The target is a bacterial haloacid dehalogenase, or possibly one domain of it: MISAIFFDLYGTLIDIRTDEHDPWVYSFLSQYLSYHSVKVSPEELKEAYFNEIRRHFEQSEEEYPEVNVSEIFHEIMLKNGKTKYAKAVFRDTALLFRSLTMRHFCLFPSVTDTLTRLAEGYRMAIISDAQWIFAGPEMETLGLDRFFKHRIFSSRLGFKKPDVRLFELAMKKLGVKPEESIYICDNPQRDLVGAKRAGMKCILFRSECLEYSDLIAEGCFFDYSVLENILNAIL

The starting design is an 80-residue minibinder: MDLEEIKEALKSRRDDPEAMIEYLKEVFPQLDPNDGDDKIKAFRIIRYVFDLYGGKIEDRRLMKLLFDYLKRFLFGSRSS

Modelled complex:
């Protein structure tokens, strides 16, 4: 019955920690930006980053809005620098920002071996609240890119989980129905709700809570080495 | 290579930007940009250098080197 497995990325496959509030991020990035004729102090840059994101969320007509971080930096650069910047410049600013925030970055144990086995019997895709310009290189670094031809990232769409459209697009990309689909994820409030609204089954990774708002996940697991057994028990 | 040994070597080169640049060019190639732990180690080295100068690096060559390695370790095998 189940023919497709969809995965969340961060907190589910990738064990990552970032700190966007660390002052050194803005000290370094402010100096980088000065070489591009952008005049902004580290404190002003930090404020501008969070203020531009809040402004975008407040002005959005989406119920669950998402930003494109490279466009956030583009706006900051235009306000404090030249009247025009090449796309590569503000994309690179966002990528440097990501690097400066990163504190921990690896796969959860047994992910690669598990995905290798699952790929033999299931179509697989990513559904993630993520900046696609970060997720692409990070998946490539960790060897995830070969498992996932189709990847749905909130930053390309402008809205995020639990918006059902992310899940509907992912199923369309794989040519599968909701009843053939299961979502592996880690956050009941966003992920369980999103999956169930889309009619998918859901299994939670390292979550003690199987239930949220009367919605119930089909199971949970704490170690990828047992995921295939859990899938077999559900099917 | 031990991170604390690297930090001591960086500290001893604080007042010689050419020596700092040459040392970093020796160290960073030993780290694998396709390894998550080495990626984090590279970022920690870059932060330590930045902190040695009180959060502002006056030598443009050194600062550009740090920009380039940050990008390299983020992109890994994709950019090579």
């Amino acid at each position: 019955m189940i023919s497709a497995i969809f995965f969340d990325l961060y907190g589910t496959l990738i064990d990552i920690r970032t700190d966007e509030h660390d002052p050194w991020v803005y000290s370094f990035l402010s100096q980088y930006l000065s070489y591009h004729s952008v005049k902004v102090s580290p404190e002003e840059l930090k404020e501008a980053y969070f203020n531009e994101i809040r402004r975008h969320f407040e002005q959005s007509e989406e119920e669950y809005p998402e930003v494109n971080v490279s466009e956030i930096f583009h706006e900051i650069m235009l306000k404090n620098g030249k009247t025009k910047y090449a796309k590569a410049v503000f994309r690179d600013t966002a990528l440097l920002f990501r690097s400066l925030t990163m504190r921990h970055f690896c796969l959860f144990p047994s992910v690669t071996d598990t995905l290798t086995r699952l790929a033999e019997g299931y179509r697989m895709a990513i559904i993630s609240d993520a900046q696609w310009i970060f997720a692409g290189p990070e998946m490539e670094t960790l060897g995830l890119d070969r498992f996932f031809k189709h990847r749905i990232f909130s930053s390309r769409l402008g809205f995020k989980k639990p918006d059902v459209r992310l899940f509907e697009l992912a199923m369309k990309k794989l040519g599968v129905k909701p009843e053939e689909s299961i979502y592996i994820c880690d956050n009941p409030q966003r992920d369980l709700v999103g999956a169930k609204r889309a009619g998918m089954k859901c299994i939670l990774f390292r979550s003690e809570c199987l239930e949220y708002s009367d919605l119930i996940a089909e199971g949970c697991f704490f170690d990828y080495s047992v995921l295939e057994n859990i899938l077999n028990a559900i099917l | 290579m031990d991170l604390e040994e690297i930090k001591e070597a960086l500290k001893s080169r604080r007042d010689d930007p050419e020596a700092m640049i040459e040392y970093l060019k020796e160290v960073f190639p030993q780290l694998d940009p396709n390894d998550g732990d080495d990626k984090i180690k590279a970022f920690r080295i870059i932060r330590y250098v930045f902190d040695l100068y009180g959060g502002k690096i006056e030598d443009r060559r050194l600062m550009k080197l740090l920009f380039d390695y940050l990008k390299r370790f983020l992109f890994g095998s994709r950019s090579s």

The site is mostly helical. One stretch of the target presents the aromatic rings of Trp24, Phe28, Tyr32 and Tyr35, while another supplies Leu95, Leu96 and Leu100 and runs on to Met102 and Phe105. Polar target residues, including Asp22, Gln31 and Asp92, accompany this hydrophobic surface, which the binder meets with helices 3 and 4 and nearby loops. All structures and outcomes here are computed predictions, untested by experiment.

Problem: Is the Asp35Asn and Ser80Asn variant predicted to be worse at binding the target than the starting design?

Solution: No, it is predicted to be better, and it becomes the current lead. Neither of these binder loop positions starts with a steady target contact. Afterwards Asn35 just grazes target Thr141, while Asn80 remains free. Removing a negative charge at the edge of the interface may help, but the contacts do not explain the gain or show which substitution supplies it.

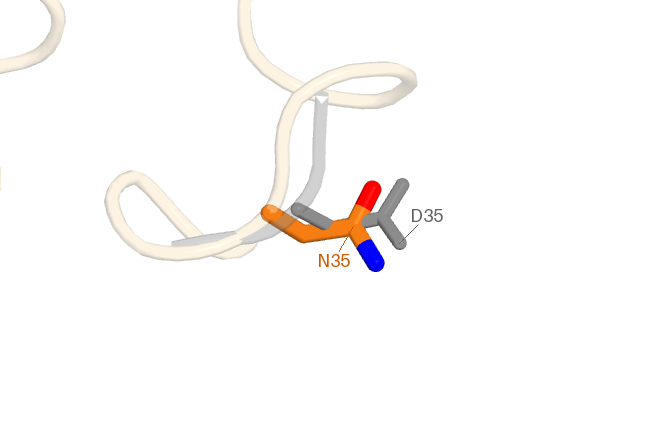
Asp35Asn is shown with the old side chain gray and the new one orange; target residues, blue in the close-ups, are too distant to appear here. Throughout, dashed lines are the polar contacts of just the one model drawn; some don't hold up in repeat predictions, and the text doesn't count them.

Problem: Would you expect Arg47Leu with Leu74Phe to damage the interface?

Solution: Yes, predicted binding suffers greatly, and the pair is dropped. In the current lead, Arg47 on helix 3 forms a salt bridge with target Asp22 and rests against target Trp24, while the binder's loop residue Leu74 meets target Leu95. The variant cannot be placed reliably on the target. Leucine cannot keep the salt bridge, and a rigid ring may fit poorly at position 74, so either change could be responsible.

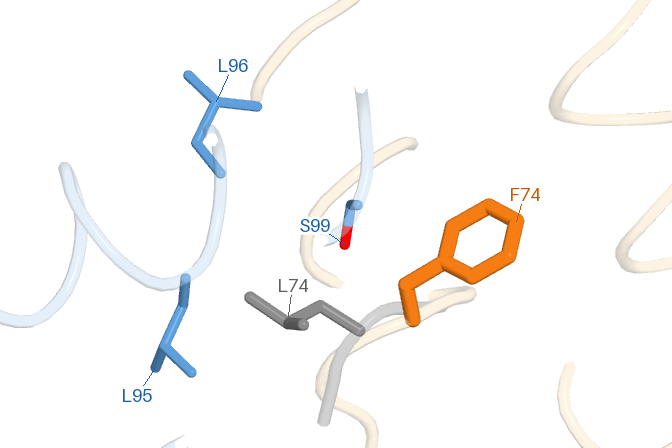
Leu74Phe is shown with target Leu95, Leu96 and Ser99.

Problem: Does predicted binding rise after Asn34Phe and Arg44Leu?

Solution: No, it falls sharply, and the current lead stands. Binder loop residue 34 only brushes target Thr141, whether it is asparagine or phenylalanine. On helix 3, Leu44 gives up the arginine's faint contact with target Arg103. Nearby packing shifts too: binder Phe43 trades target Met102 for Trp24, Leu100 and Arg103, and binder Ile40 and Leu70 lose target His104 and Ser99, respectively. The pair seems to add hydrophobic surface without burying it against the target.

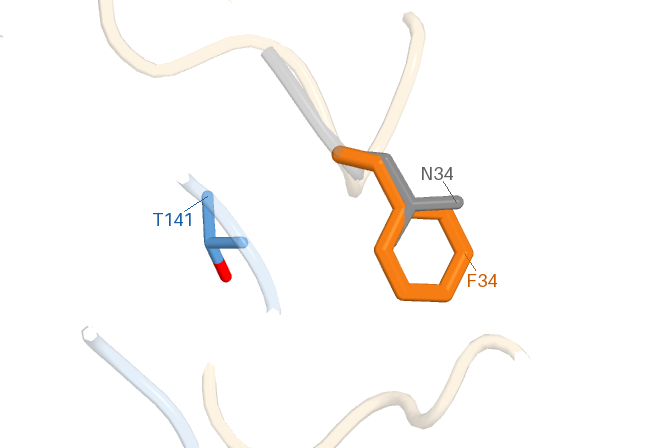
Asn34Phe is shown beside target Thr141.

Problem: How do Ile40Tyr and Ile57Asn rate as a modification to binding?

Solution: Very harmful, by prediction, and neither is kept. Ile40 on binder helix 3 nestles against target Met102, Arg103, His104 and Phe105, and the binder's loop residue Ile57 hydrogen-bonds through its backbone to target Gln31. No dependable arrangement emerges for the variant. Tyrosine may be too bulky for the space at position 40, though this trial cannot separate that from the loop change.

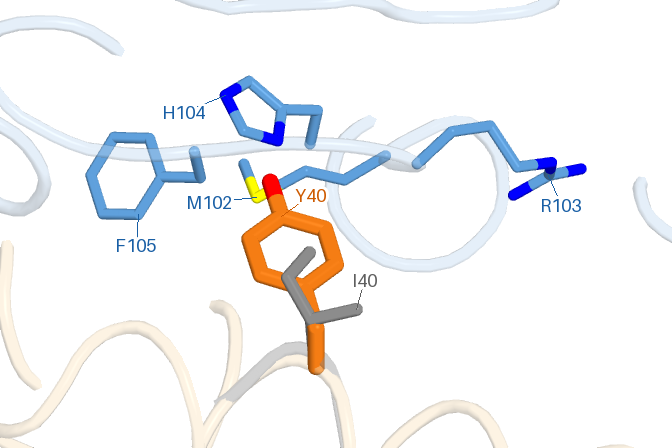
Ile40Tyr, laid onto the earlier design's pose, is shown with target Met102, Arg103, His104 and Phe105.

Problem: What do Phe50Ile and Lys56Met do to the modelled strength of the complex?

Solution: They weaken it severely in the prediction and are set aside. Phe50 on binder helix 3 lies against target Ser27 and Phe28, whereas Lys56, in the following loop, hardly reaches target Gln31. The variant's position on the target is uncertain. Losing the contact between aromatic rings is a plausible cause, but the loop substitution may contribute.

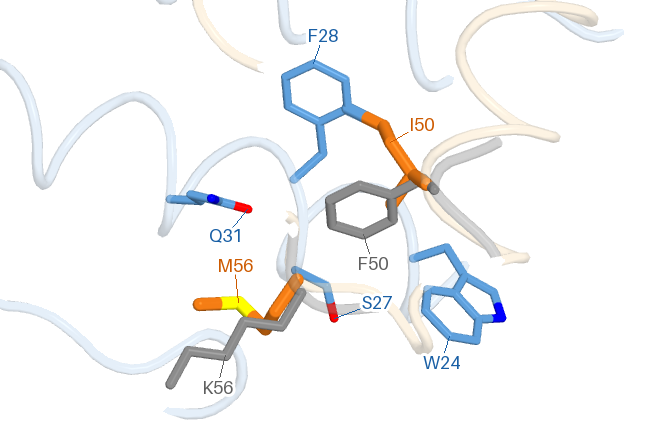
Phe50Ile and Lys56Met are shown with target Trp24, Ser27, Phe28 and Gln31.

Problem: Is the Phe50Met variant expected to bind worse than the current lead?

Solution: Yes, it is predicted to be far worse, and it is discarded. Binder Met50 still meets target Phe28 but loses target Ser27. Because this substitution stands alone, it shows that the position itself is sensitive. Hydrophobicity is apparently not enough, and a flexible chain probably cannot cover this surface as a broad, flat ring does.

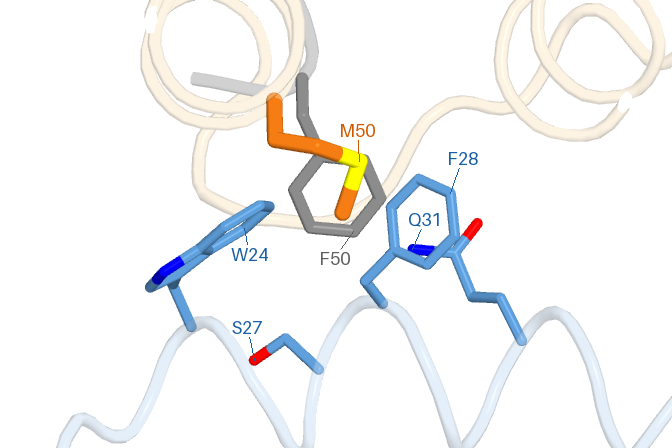
Phe50Met is shown with target Trp24, Ser27, Phe28 and Gln31.

Problem: Can you tell whether Pro33Glu with Ile57Thr damages the interface?

Solution: Yes, computed binding suffers badly, so the current lead stays. Binder residue 33 skims target Thr141 before and after, and binder Thr57 keeps the backbone hydrogen bond to target Gln31. The contacts therefore leave the loss unexplained. Both positions sit in loops, whose shapes might depend on proline's rigidity or isoleucine's hydrophobic bulk.

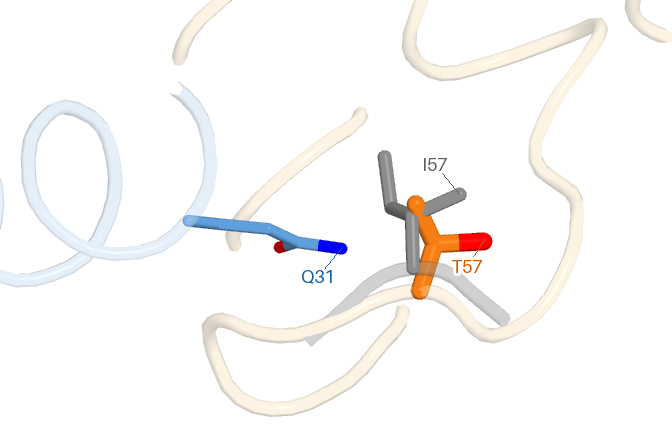
Ile57Thr is shown beside target Gln31.

Problem: Does computed binding rise after Ile40Thr and Lys71Asp?

Solution: No, it is predicted to fall steeply, and both are dropped. In the current lead, Ile40 covers the target stretch from Met102 to Phe105, while Lys71 on binder helix 4 forms a salt bridge with target Asp92 and leans on target Leu96. The variant has no reliable placement. Threonine offers less hydrophobic surface, and aspartate would set a negative charge near target Asp92. Either could account for the loss.

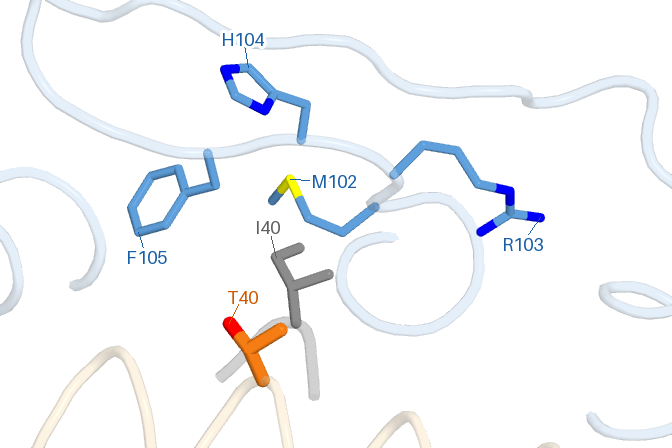
Ile40Thr is shown with target Met102, Arg103, His104 and Phe105.

Problem: How does Leu74Met rate as a modification to binding?

Solution: Beneficial, according to the prediction, and it joins the current lead. The binder's loop residue Leu74 rests on target Leu95, and methionine keeps that contact while also reaching target Leu96. Its longer, unbranched side chain probably adapts well to the neighbouring leucines, extending the hydrophobic contact without the rigid bulk of a ring.

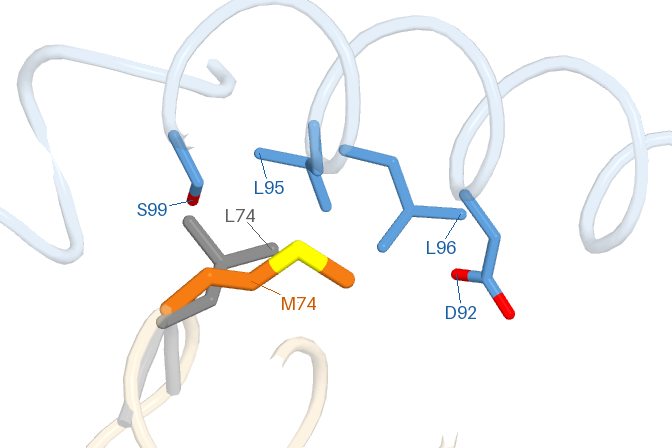
Leu74Met is shown with target Asp92, Leu95, Leu96 and Ser99.

Problem: What do Gly36Asn and Gly55Ile do to the strength of the complex?

Solution: They are predicted to weaken it greatly and are not kept. Gly36 on binder helix 3 lightly touches target Phe105, Thr141 and Leu142, and asparagine there makes a hydrogen bond to the backbone of Phe105. Binder loop residue 55 stays in marginal contact with target Ser27 and Gln31. Elsewhere, binder Ile40 loses target Met102, binder Leu66 loses target Phe28, and binder Met74 exchanges target Leu95 for Ser99. One or both glycines may allow a close approach or a backbone shape worth more than the new hydrogen bond.

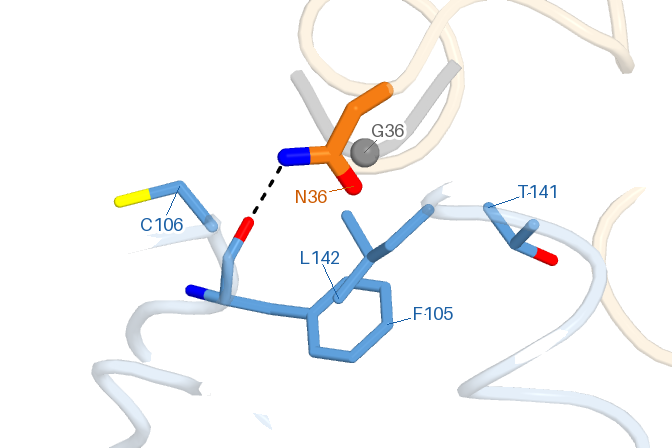
Gly36Asn is shown with target Phe105, Cys106, Thr141 and Leu142.

Problem: Is the Ile46Leu and Leu70Ala variant predicted to bind worse than the current lead?

Solution: No, it is predicted to bind better, and both substitutions are carried forward. On binder helix 3, residue 46 leaves target Phe28 and now just brushes target Trp24. On helix 4, Ala70 retains target Phe28 but gives up the leucine's contacts with target Leu96, Ser99 and Leu100. Binder Lys39 and Leu66 also lose their packing against target Thr141 and Phe28, respectively. In return, binder Phe43 gains target Trp24, Leu96 and Leu100. The small alanine may make room for that ring to settle against the target's leucines, although neither substitution is tested alone.

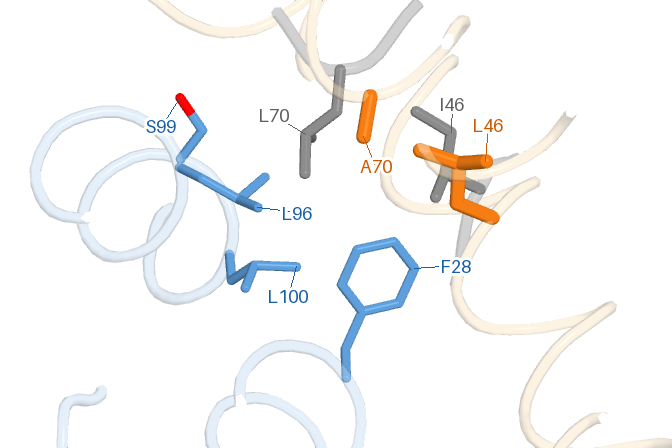
Leu70Ala and Ile46Leu are shown with target Phe28, Leu96, Ser99 and Leu100.

Problem: Would you expect Lys64Leu to damage the interface?

Solution: No, predicted binding holds about level, and the current lead is unchanged. Lys64 on binder helix 4 scarcely reaches target Tyr35, whereas leucine lies against it. A hydrophobic side chain suits an aromatic neighbour, but this added contact brings no clear advantage.

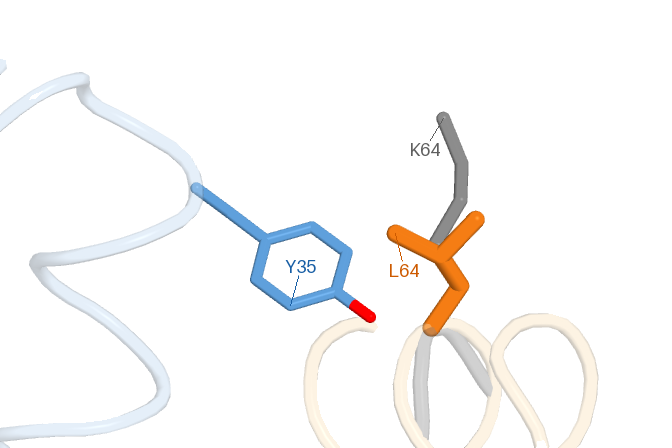
Lys64Leu is shown beside target Tyr35.

Problem: Does modelled binding rise after Gly76Ala?

Solution: No, the prediction stays essentially flat, and glycine is retained. This binder loop position makes glancing contact with target Arg91, Leu95 and Pro137, and alanine still grazes the latter two. The extra methyl group seems to be tolerated without finding anything useful to fill.

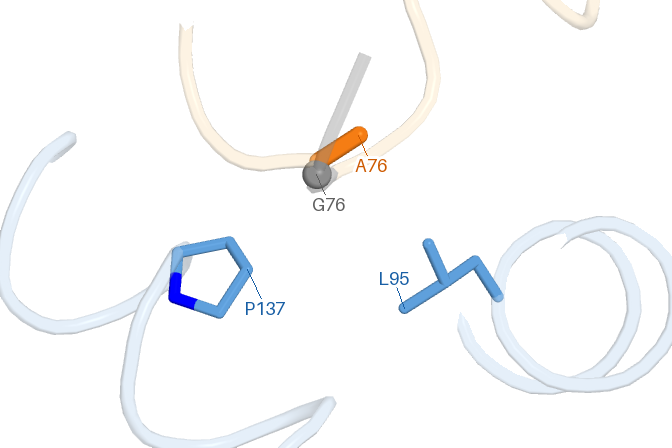
Gly76Ala is shown with target Leu95 and Pro137.

Problem: How do Arg47Ala and Phe50Ala rate as a modification to binding?

Solution: Very harmful in the prediction, and the pair is rejected. Binder Ala47 still touches target Trp24 but has no salt bridge to target Asp22. Binder Ala50 loses target Ser27 and Phe28, and binder Phe43 comes away from target Trp24. Removing the arginine also removes a like charge near target Arg103, evidently without enough benefit to compensate. Since changing Phe50 alone can cause a large loss, the salt bridge's own worth remains uncertain.

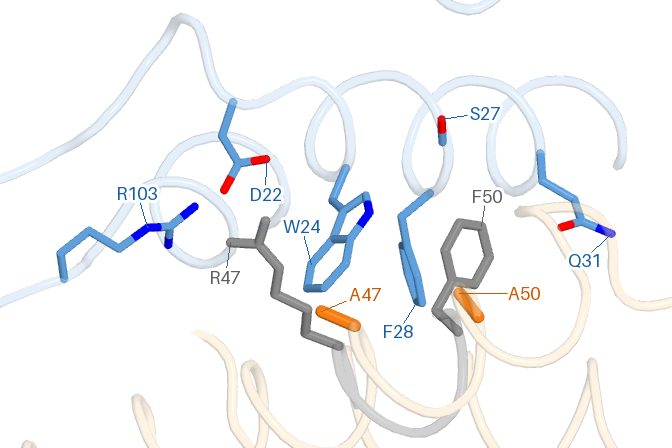
Arg47Ala and Phe50Ala are shown with target Asp22, Trp24, Ser27, Phe28, Gln31 and Arg103.

Problem: What do Arg60Lys and Arg78Lys do to the strength of the complex?

Solution: Nothing notable is predicted, so both arginines stay. On binder helix 4, Arg60 lies against target Tyr35, which the shorter lysine only skims. In the binder's tail, Arg78 has no steady partner, and lysine there comes near the similarly charged target Arg91. Neither shift looks favourable, yet this charge-preserving pair is tolerated.

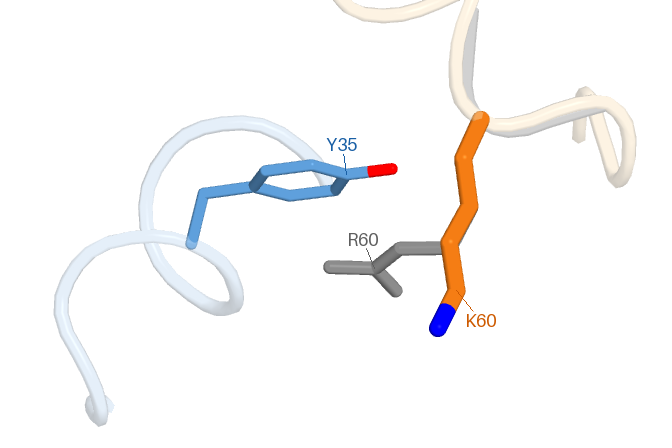
Arg60Lys is shown beside target Tyr35.

Problem: Is the Arg14Lys and Phe50Tyr variant expected to bind worse than the current lead?

Solution: No, it is predicted to be roughly equivalent, and it is not adopted. Residue 14 on binder helix 1 has no steady target contact in either form. Binder Tyr50 preserves the packing against target Ser27 and Phe28 and adds a hydrogen bond to target Gln31, while binder Phe43 loses target Trp24. Set beside the isoleucine, methionine and alanine variants, this suggests that the aromatic ring is what matters at position 50.

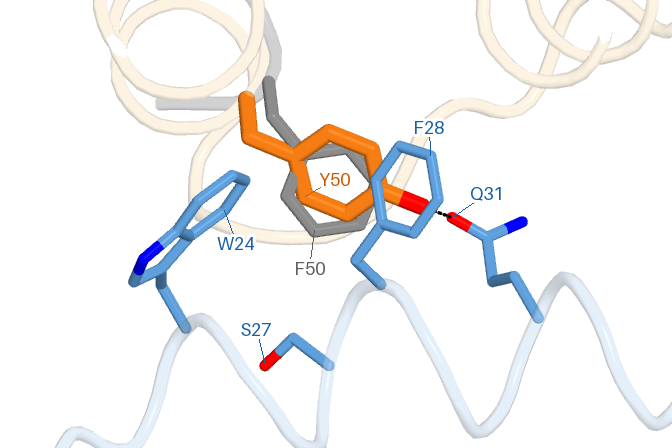
Phe50Tyr is shown with target Trp24, Ser27, Phe28 and Gln31.

The best design overall carries Asp35Asn, Ile46Leu, Leu70Ala, Leu74Met and Ser80Asn. It is predicted to bind far better than the start, with a confidently modelled interface.

Its sequence is: MDLEEIKEALKSRRDDPEAMIEYLKEVFPQLDPNNGDDKIKAFRILRYVFDLYGGKIEDRRLMKLLFDYAKRFMFGSRSN

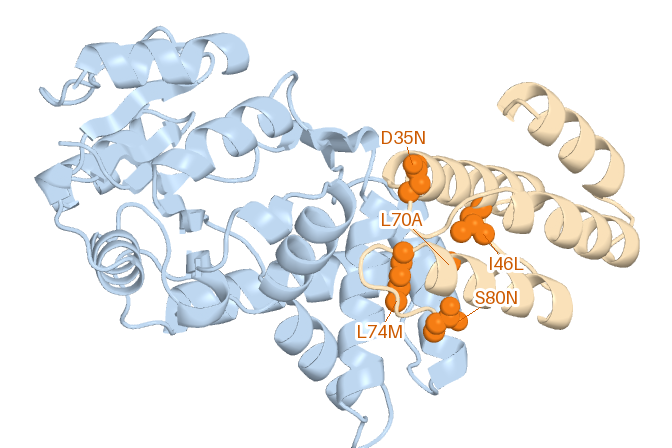
The whole final complex is shown with the target pale blue, the binder pale orange and the side chains that differ from the start as orange spheres.

Against this target, the predictions favor a closely fitted hydrophobic face. On binder helix 3, that means isoleucine at 40 against target Met102, His104 and Phe105, phenylalanine at 43 against target Trp24, Leu96 and Leu100, and an aromatic ring at 50 against target Ser27 and Phe28. On helix 4, Met63 and Phe67 cover the target surface around Phe28 and Tyr35, and the binder's loop residue Phe75 reaches target Ser99, Met102 and Phe105, though these three and Phe43 are never varied. Methionine is favored at binder position 74, as is alanine at 70 together with leucine at 46.

The favored designs also keep positive side chains at binder positions 47 and 71, opposite target Asp22 and Asp92, and a backbone hydrogen bond from binder Ile57 to target Gln31. The clearest thing to avoid is removing the ring at binder position 50. Paired substitutions also argue, less directly, against breaking the salt bridges, replacing binder Ile40 or Ile57, disturbing binder Pro33, Gly36 or Gly55, and adding hydrophobic side chains that find little to rest on. An extra contact does not by itself improve predicted binding, so each substitution is best judged by how the whole face fits afterwards.